The target is a TfoX C-terminal domain-containing protein from Bacillota.

Target sequence: MGVLSELPNIGEAVEKQLNQVGITTCEQLKECGSKQAWLKIRLIDSSACIHRLYALEGAIQGIRKNQLPPEIKAELKEFYMLYQPDKILNWLGEPHHGKDKDSD

Starting minibinder sequence: ESKRYEVTNIKKDKKTGDYEFRAIEYENGKEIKSKEITLPSEALAFAKNEKELKNILAVIAQVAFQNQ

Folding the sequences together gives this model.
Amino acid sequence: MGVLSELPNIGEAVEKQLNQVGITTCEQLKECGSKQAWLKIRLIDSSACIHRLYALEGAIQGIRKNQLPPEIKAELKEFYMLYQPDKILNWLGEPHHGKDKDSD
Amino acid sequence: ESKRYEVTNIKKDKKTGDYEFRAIEYENGKEIKSKEITLPSEALAFAKNEKELKNILAVIAQVAFQNQ
């Protein structure tokens, strides 16, 4: 159990985060899926970037993240962009975080 | 000891497709604050089931409370 760092694209740091959110096996990661696993990590690590989402999907498919089909990367990017803070705040009717006196 | 976010009372408006829910912030197991949130249906377009929907809503709740 707990051999997630043997998967492509997954190192010790990402394995720790997966364990922290209750994903300790490859089967659990595959059942969860890359998008949902990424969201769980996002809740504990606000710096989770799109490359981590690609890394998770590549790990599930057993390939390096740069080998993901373009259609898959586009779908993952669409998902990633949908849940960025600026997008969420717009739905909530709130000013942008961290640059709240602005106007961009 | 840390902050945790839950969502309850999830409803979908049949006319608009909007989702309405109550977001709750807990700290050390105690409810600190809550708010009612309405989202357009596109926000939940990727949710395949209730588990995924709640996971997405938790992220949205976190952003809502952290940017108050």

All structures here are models, and every verdict on binding is a prediction drawn from a computed interface, not a measurement.

## Mutant 1: Glu52Pro

The starting binder served as the first template, the design against which a mutant was judged. Glu52Pro replaced a residue in its helix that lay against target Gln36. The mutant underperformed in silico and was dropped. Pro52 still touched Gln36, and binder Ala58 and Val63 picked up target Leu43 and Pro85, respectively. However, binder Ile37, Leu39 and Phe46 lost their respective contacts with target Leu92, Trp91 and Lys35. Proline restricts the backbone and may have shifted how the binder sat.

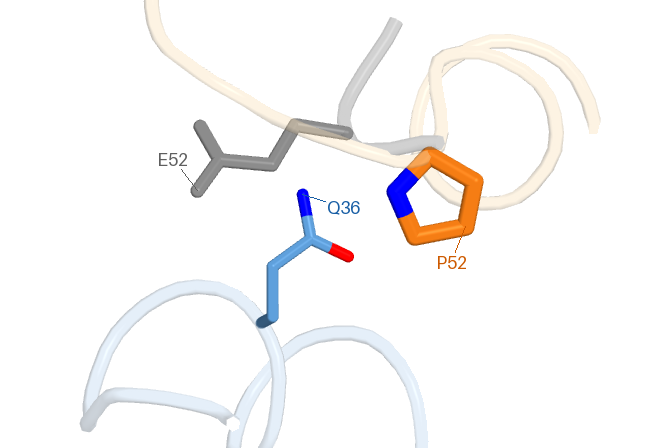
Glu52Pro beside target Gln36, with the old side chain in gray, the new one in orange and target residues in blue. These views use one predicted model apiece and draw its polar contacts as dashes; some don't hold up in repeat predictions, and the text doesn't count them.

## Mutant 2: Ala43Ser

Ala43Ser altered a binder loop residue that rested on target Trp91 and hydrogen-bonded through its backbone to target Tyr83. The mutant scored level with the template, which was retained. Ser43 preserved both interactions, probably because serine is scarcely larger than alanine.

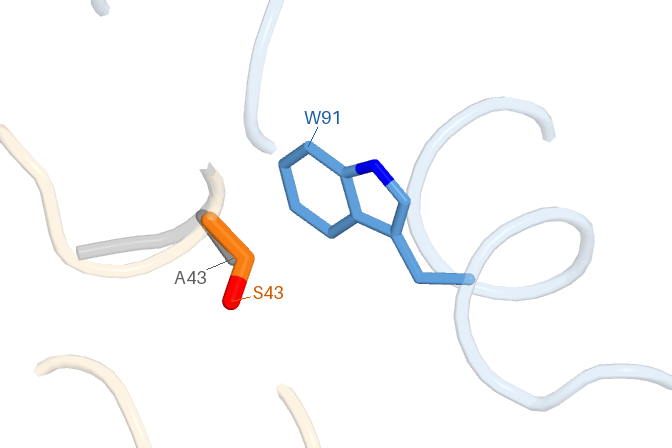
Ala43Ser beside target Trp91.

## Mutant 3: Lys35Pro

Lys35Pro fell in the binder's fourth strand, where the lysine had no lasting contact with the target. Predicted binding was essentially unchanged, and the edit was not kept. Pro35 also stayed clear of the interface, and a new contact between binder Ala58 and target Leu43 brought no evident benefit.

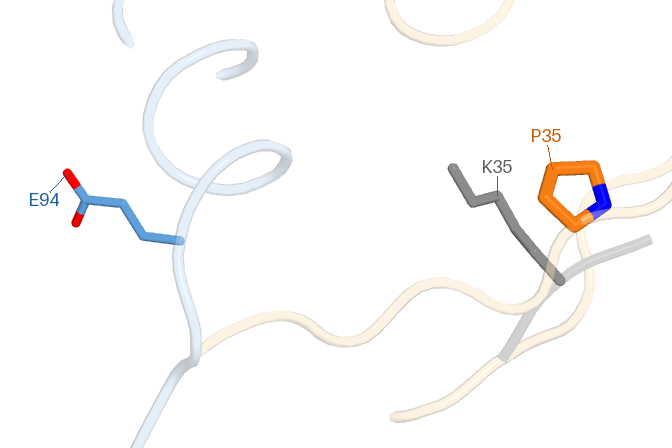
Lys35Pro with target Glu94.

## Mutant 4: Ala43Tyr, Val59Ala and Ala64Asn

This mutant combined Ala43Tyr, at the loop position beside target Tyr83 and Trp91, with Val59Ala and Ala64Asn in the helix. Binder Val59 had nestled against target Leu39, Arg42 and Leu43, and binder Ala64 against target Leu92.

It scored far below the template and was discarded. The model could not place the binder reliably, so its contacts were unknown. Crowding by tyrosine, loss of valine's nonpolar bulk and a polar amide beside leucine were all plausible causes, but none was isolated.

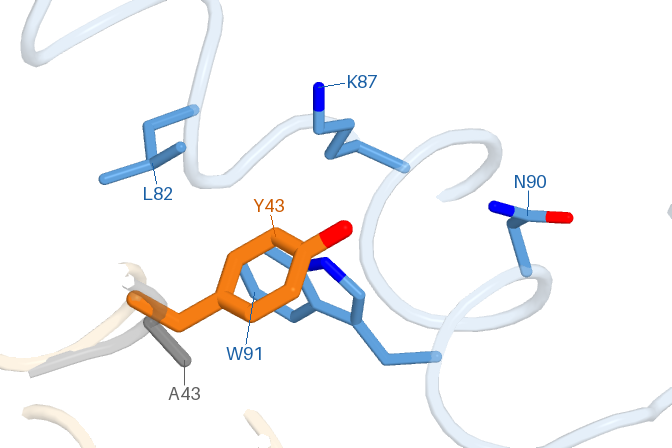
Ala43Tyr, laid onto the template's pose, with target Leu82, Lys87, Asn90 and Trp91.

## Mutant 5: Ile56Met

Ile56Met changed a helix residue that touched target Leu39 and Tyr83. The mutant was predicted to bind worse, and isoleucine stayed. Met56 reached the same partners, so the contacts did not explain the decline. The branched, stiffer isoleucine may have fitted this nonpolar patch better than flexible methionine.

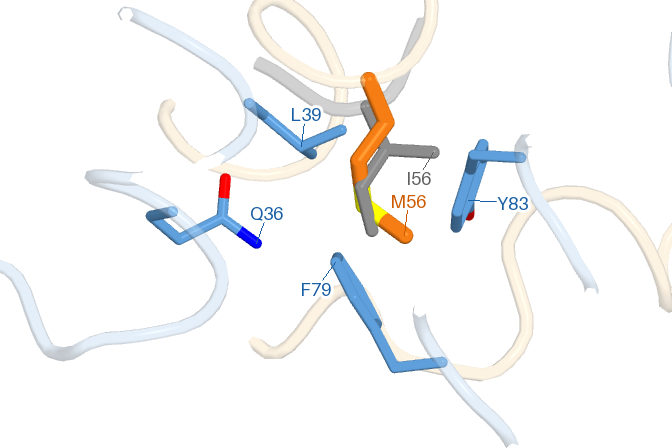
Ile56Met among target Gln36, Leu39, Phe79 and Tyr83.

## Mutant 6: Leu39Ala, Ala43Val and Phe46Ala

Leu39Ala, in the fourth strand, and Ala43Val both altered binder residues lying on target Trp91. Phe46Ala, made with them, removed a loop ring that had touched target Lys35, Glu78, Phe79 and Leu82.

The combination underperformed in silico and was set aside. Ala39 lost Trp91, Val43 touched it but lacked the backbone hydrogen bond to target Tyr83, and Ala46 reached only Phe79. New contacts from binder Ala58 and Val63 to target Leu43 and Pro85 evidently did not compensate. Reduced nonpolar packing and the missing bond could both have contributed.

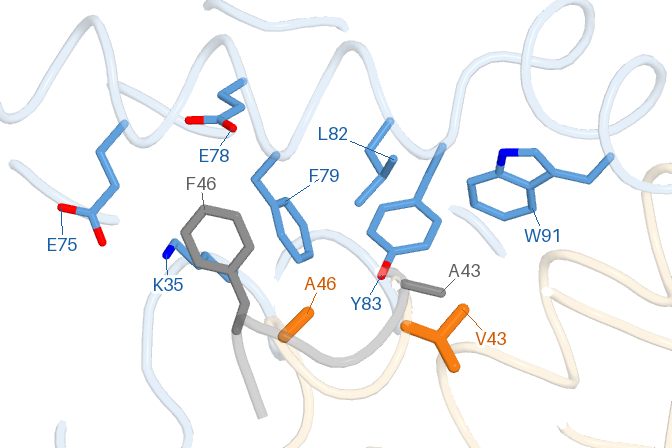
Phe46Ala and Ala43Val with target Lys35, Glu75, Glu78, Phe79, Leu82, Tyr83 and Trp91.

## Mutant 7: Asn55Phe

Asn55Phe replaced a helix residue that hydrogen-bonded to both the backbone and the side chain of target Gln36 and touched target Leu39. Predicted binding was far worse, so the template stood. Phe55 lay against target Lys40 and Leu43 instead, and the bonds to Gln36 were gone. An amide can donate and accept hydrogen bonds, and the phenyl ring's extra nonpolar surface was apparently a poor substitute.

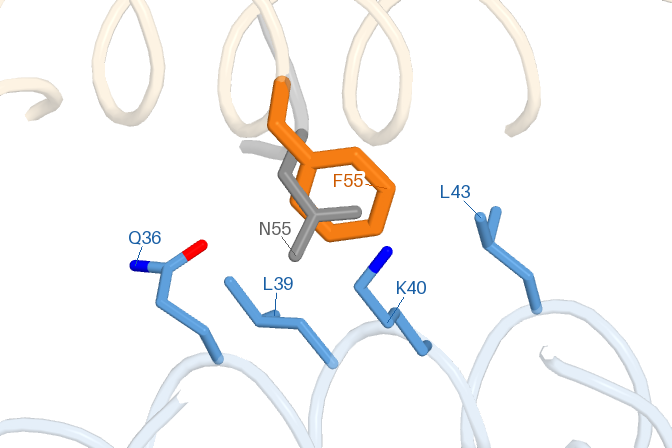
Asn55Phe among target Gln36, Leu39, Lys40 and Leu43.

## Mutant 8: Val63Asn

Further along the helix, Val63Asn changed a residue in contact with target Ile88 and Leu89. This mutant scored below the template and was not adopted. Asn63 kept Ile88 but lost Leu89. Its amide probably matched these aliphatic side chains less well than valine's compact, branched shape.

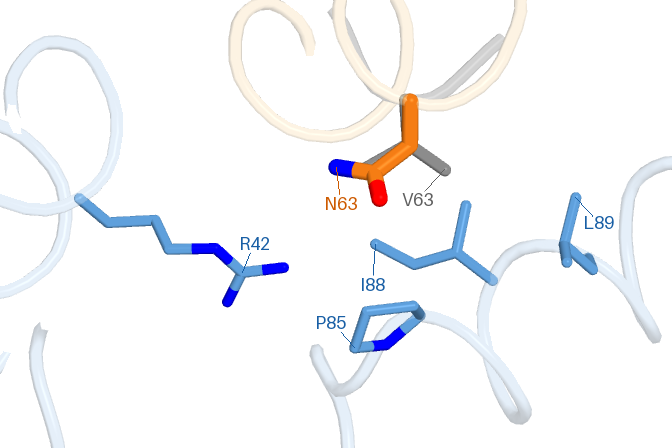
Val63Asn near target Arg42, Pro85, Ile88 and Leu89.

## Mutant 9: Pro40Asn

Pro40Asn removed a loop proline that leaned on target Trp91. The mutant performed comparably in silico, leaving the template unchanged. Asn40 did not stay in touch with the target, while binder Ala58 and Val63 gained target Leu43 and Pro85. Either the proline contributed little or those gains offset its loss.

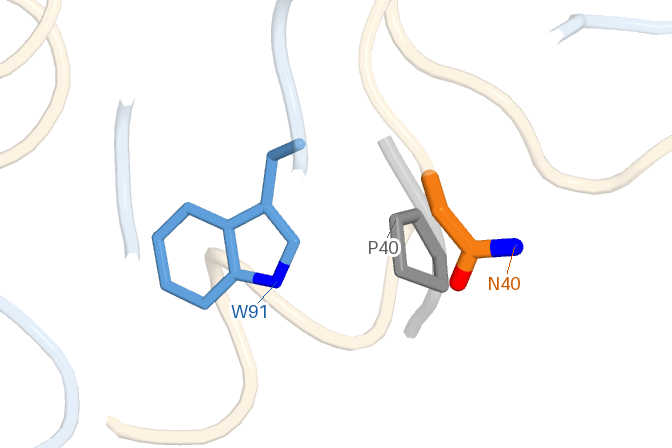
Pro40Asn beside target Trp91.

## Mutant 10: Phe46Tyr

Phe46Tyr added a hydroxyl to the loop ring that met target Lys35, Glu78, Phe79 and Leu82. The mutant outperformed the template in silico and took its place. Tyr46 retained Lys35, Phe79 and Leu82, lost Glu78 and showed no new hydrogen bond, so the contacts left the gain unexplained. A ring with a polar tip may have suited a nonpolar patch bordered by charged residues.

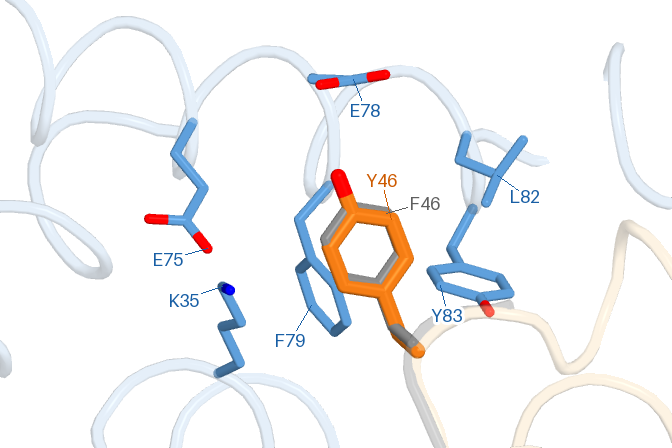
Phe46Tyr among target Lys35, Glu75, Glu78, Phe79, Leu82 and Tyr83.

## Mutant 11: Ala43Leu

On the Tyr46 template, Ala43Leu enlarged the residue that touched target Trp91 and bonded through its backbone to target Tyr83. The mutant was predicted to bind worse and was dropped. Leu43 kept both interactions and added target Leu82, but neighboring binder Glu42 lost its hydrogen bond to Trp91. Since serine had been tolerated here, leucine's bulk may have nudged the loop out of position.

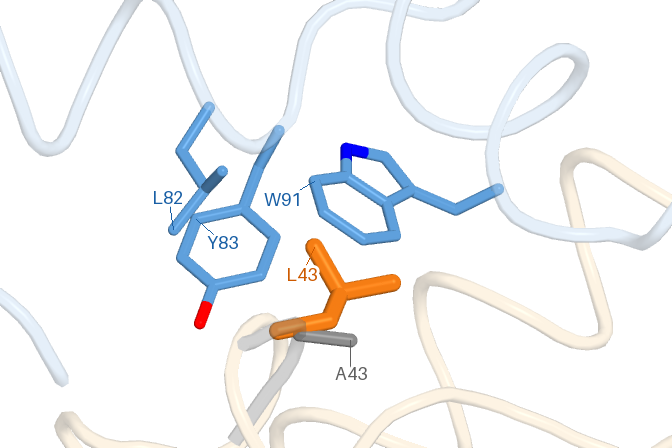
Ala43Leu with target Leu82, Tyr83 and Trp91.

## Mutant 12: Arg22His, Ala45Lys and Glu52Asp

Arg22His, in the third strand, and Ala45Lys, in the loop, changed binder residues with no persistent target partner. Glu52Asp, made alongside them, shortened the helix side chain beside target Gln36.

The mutant scored above the template, and all three edits were carried forward. His22 remained off the interface, Asp52 still touched Gln36, and Lys45 formed a salt bridge with target Glu78. Binder Tyr46 also gained a contact with target Tyr83 and a hydrogen bond from its own backbone to Gln36. The charge pairing and a better-seated loop may have helped, though no single edit could be credited.

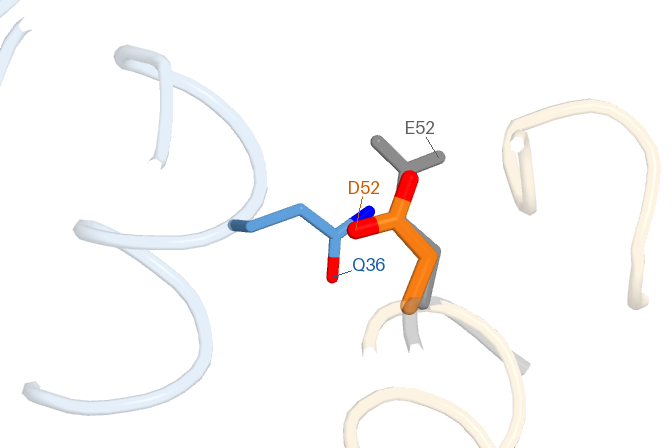
Glu52Asp beside target Gln36.

## Mutant 13: Gln68Glu

Gln68Glu added negative charge at the binder's C-terminus, where the glutamine had no regular target contact. Predicted binding stayed about the same, and the edit was left behind. Glu68 found no stable partner either, so its charge probably had little to act on.

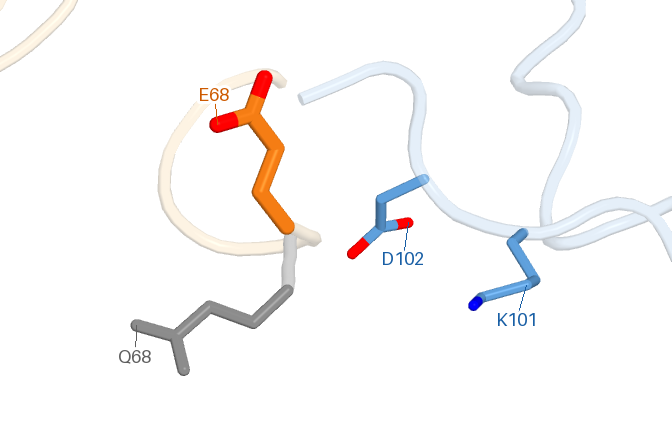
Gln68Glu near target Lys101 and Asp102.

## Mutant 14: Asn67His

Asn67His altered a residue at the end of the helix that touched target Leu89. The mutant scored on a par with the template and did not replace it. His67 maintained the contact, suggesting that either polar side chain could supply it.

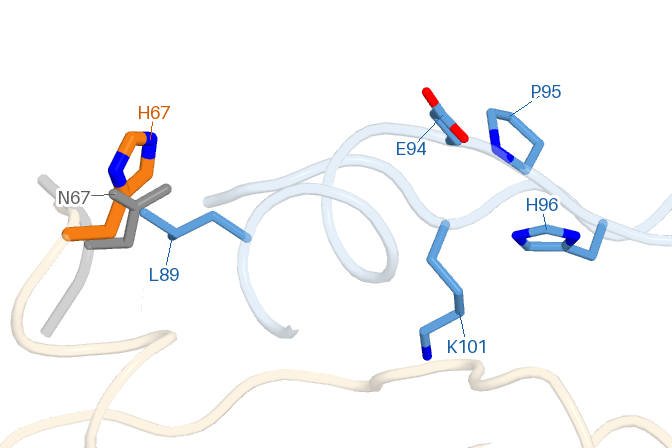
Asn67His with target Leu89, Glu94, Pro95, His96 and Lys101.

## Mutant 15: Val7Ala

Val7Ala trimmed a residue in the binder's first strand, away from the target. The mutant was predicted to bind better and became the template. Ala7 made no target contact either, so the interface offered no explanation. An indirect effect on the binder's own fold was possible.

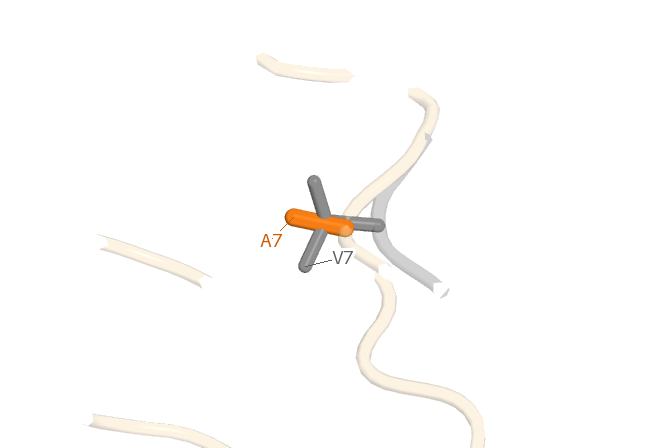
Val7Ala, with no target residue close enough to be drawn.

## Mutant 16: Asn67His

Asn67His was tried again on the Ala7 template, where the asparagine still lay against target Leu89. It made no appreciable difference in silico, and asparagine was retained. Histidine once more touched Leu89, which supported the view that this position was permissive.

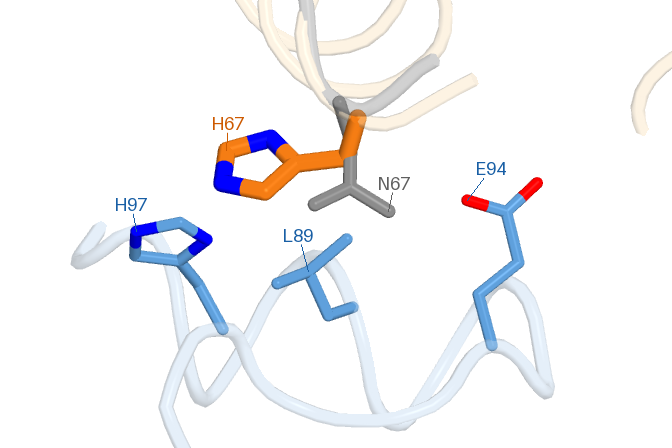
Asn67His with target Leu89, Glu94 and His97.

## Mutant 17: Glu1Gly

Glu1Gly removed the binder's N-terminal side chain, which did not engage the target. The mutant scored much like the template and was not pursued. Gly1 was equally uninvolved, probably too distant for the lost charge to matter.

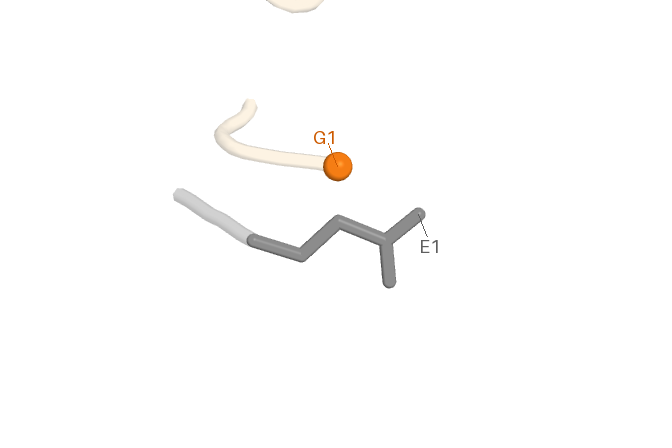
Glu1Gly, with no target residue within drawing range.

## Mutant 18: Lys3Leu

Lys3Leu exchanged a charged residue for a nonpolar one in the first strand, outside the interface. Predicted binding held steady, and the template remained. Leu3 did not reach the target, so its nonpolar surface presumably had nothing there to cover.

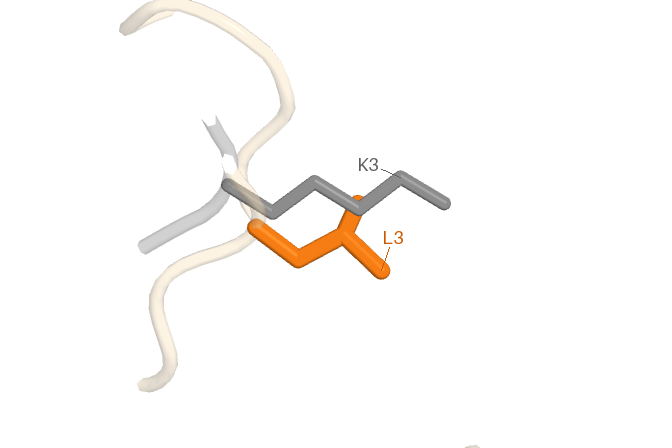
Lys3Leu, with no target residue nearby to show.

## Mutant 19: Val63Thr

Val63Thr swapped a methyl for a hydroxyl on the helix residue touching target Ile88 and Leu89. The mutant roughly matched the template in silico and was not taken up. Thr63 held both contacts and added target Pro85. Threonine shares valine's branched shape, whereas asparagine does not, so shape may have mattered more here than strict hydrophobicity.

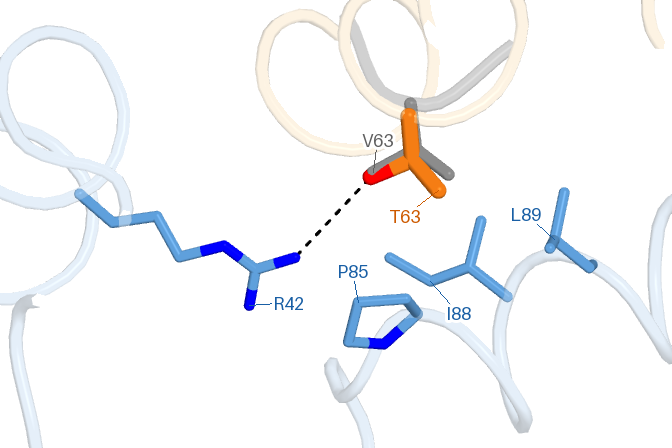
Val63Thr near target Arg42, Pro85, Ile88 and Leu89.

## The resulting design

The best design was mutant 15, which carried Val7Ala, Arg22His, Ala45Lys, Phe46Tyr and Glu52Asp. It was predicted to bind far better than the starting binder, and its interface was modeled with confidence.

Final sequence: ESKRYEATNIKKDKKTGDYEFHAIEYENGKEIKSKEITLPSEALKYAKNEKDLKNILAVIAQVAFQNQ

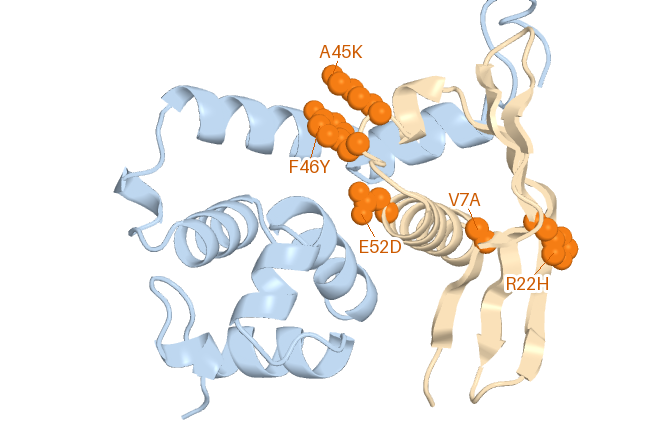
The final complex, with the target in pale blue, the binder in pale orange and side chains that differ from the start as orange spheres.

Against this target's helical surface, the predictions favor a binder helix that combines a polar anchor with nonpolar packing. The anchor is Asn55, hydrogen-bonded to target Gln36, with Gln62 adding a bond to the backbone of target Leu43. Ile56 suits target Tyr83, and position 63 prefers a small branched side chain, valine or threonine, against target Ile88 and Leu89. Val59 covers target Leu39, Arg42 and Leu43, and Ile60 meets target Ile88, although neither was tested alone.

In the loop, the predictions favor tyrosine at 46, against target Lys35, Phe79, Leu82 and Tyr83. They also favor alanine or serine at 43, with its backbone bonded to Tyr83. Binder residues 39, 40, 42 and 43 gather around target Trp91, and binder Ile37 meets target Leu92. Lys45 and Asp52 helped only as part of a combination, as far as the mutants showed, and the salt bridge to target Glu78 did not persist in the final model.

The changes to avoid, by these predictions, are phenylalanine in place of the Asn55 anchor, bulk at 43, proline at 52, methionine at 56 and asparagine at 63.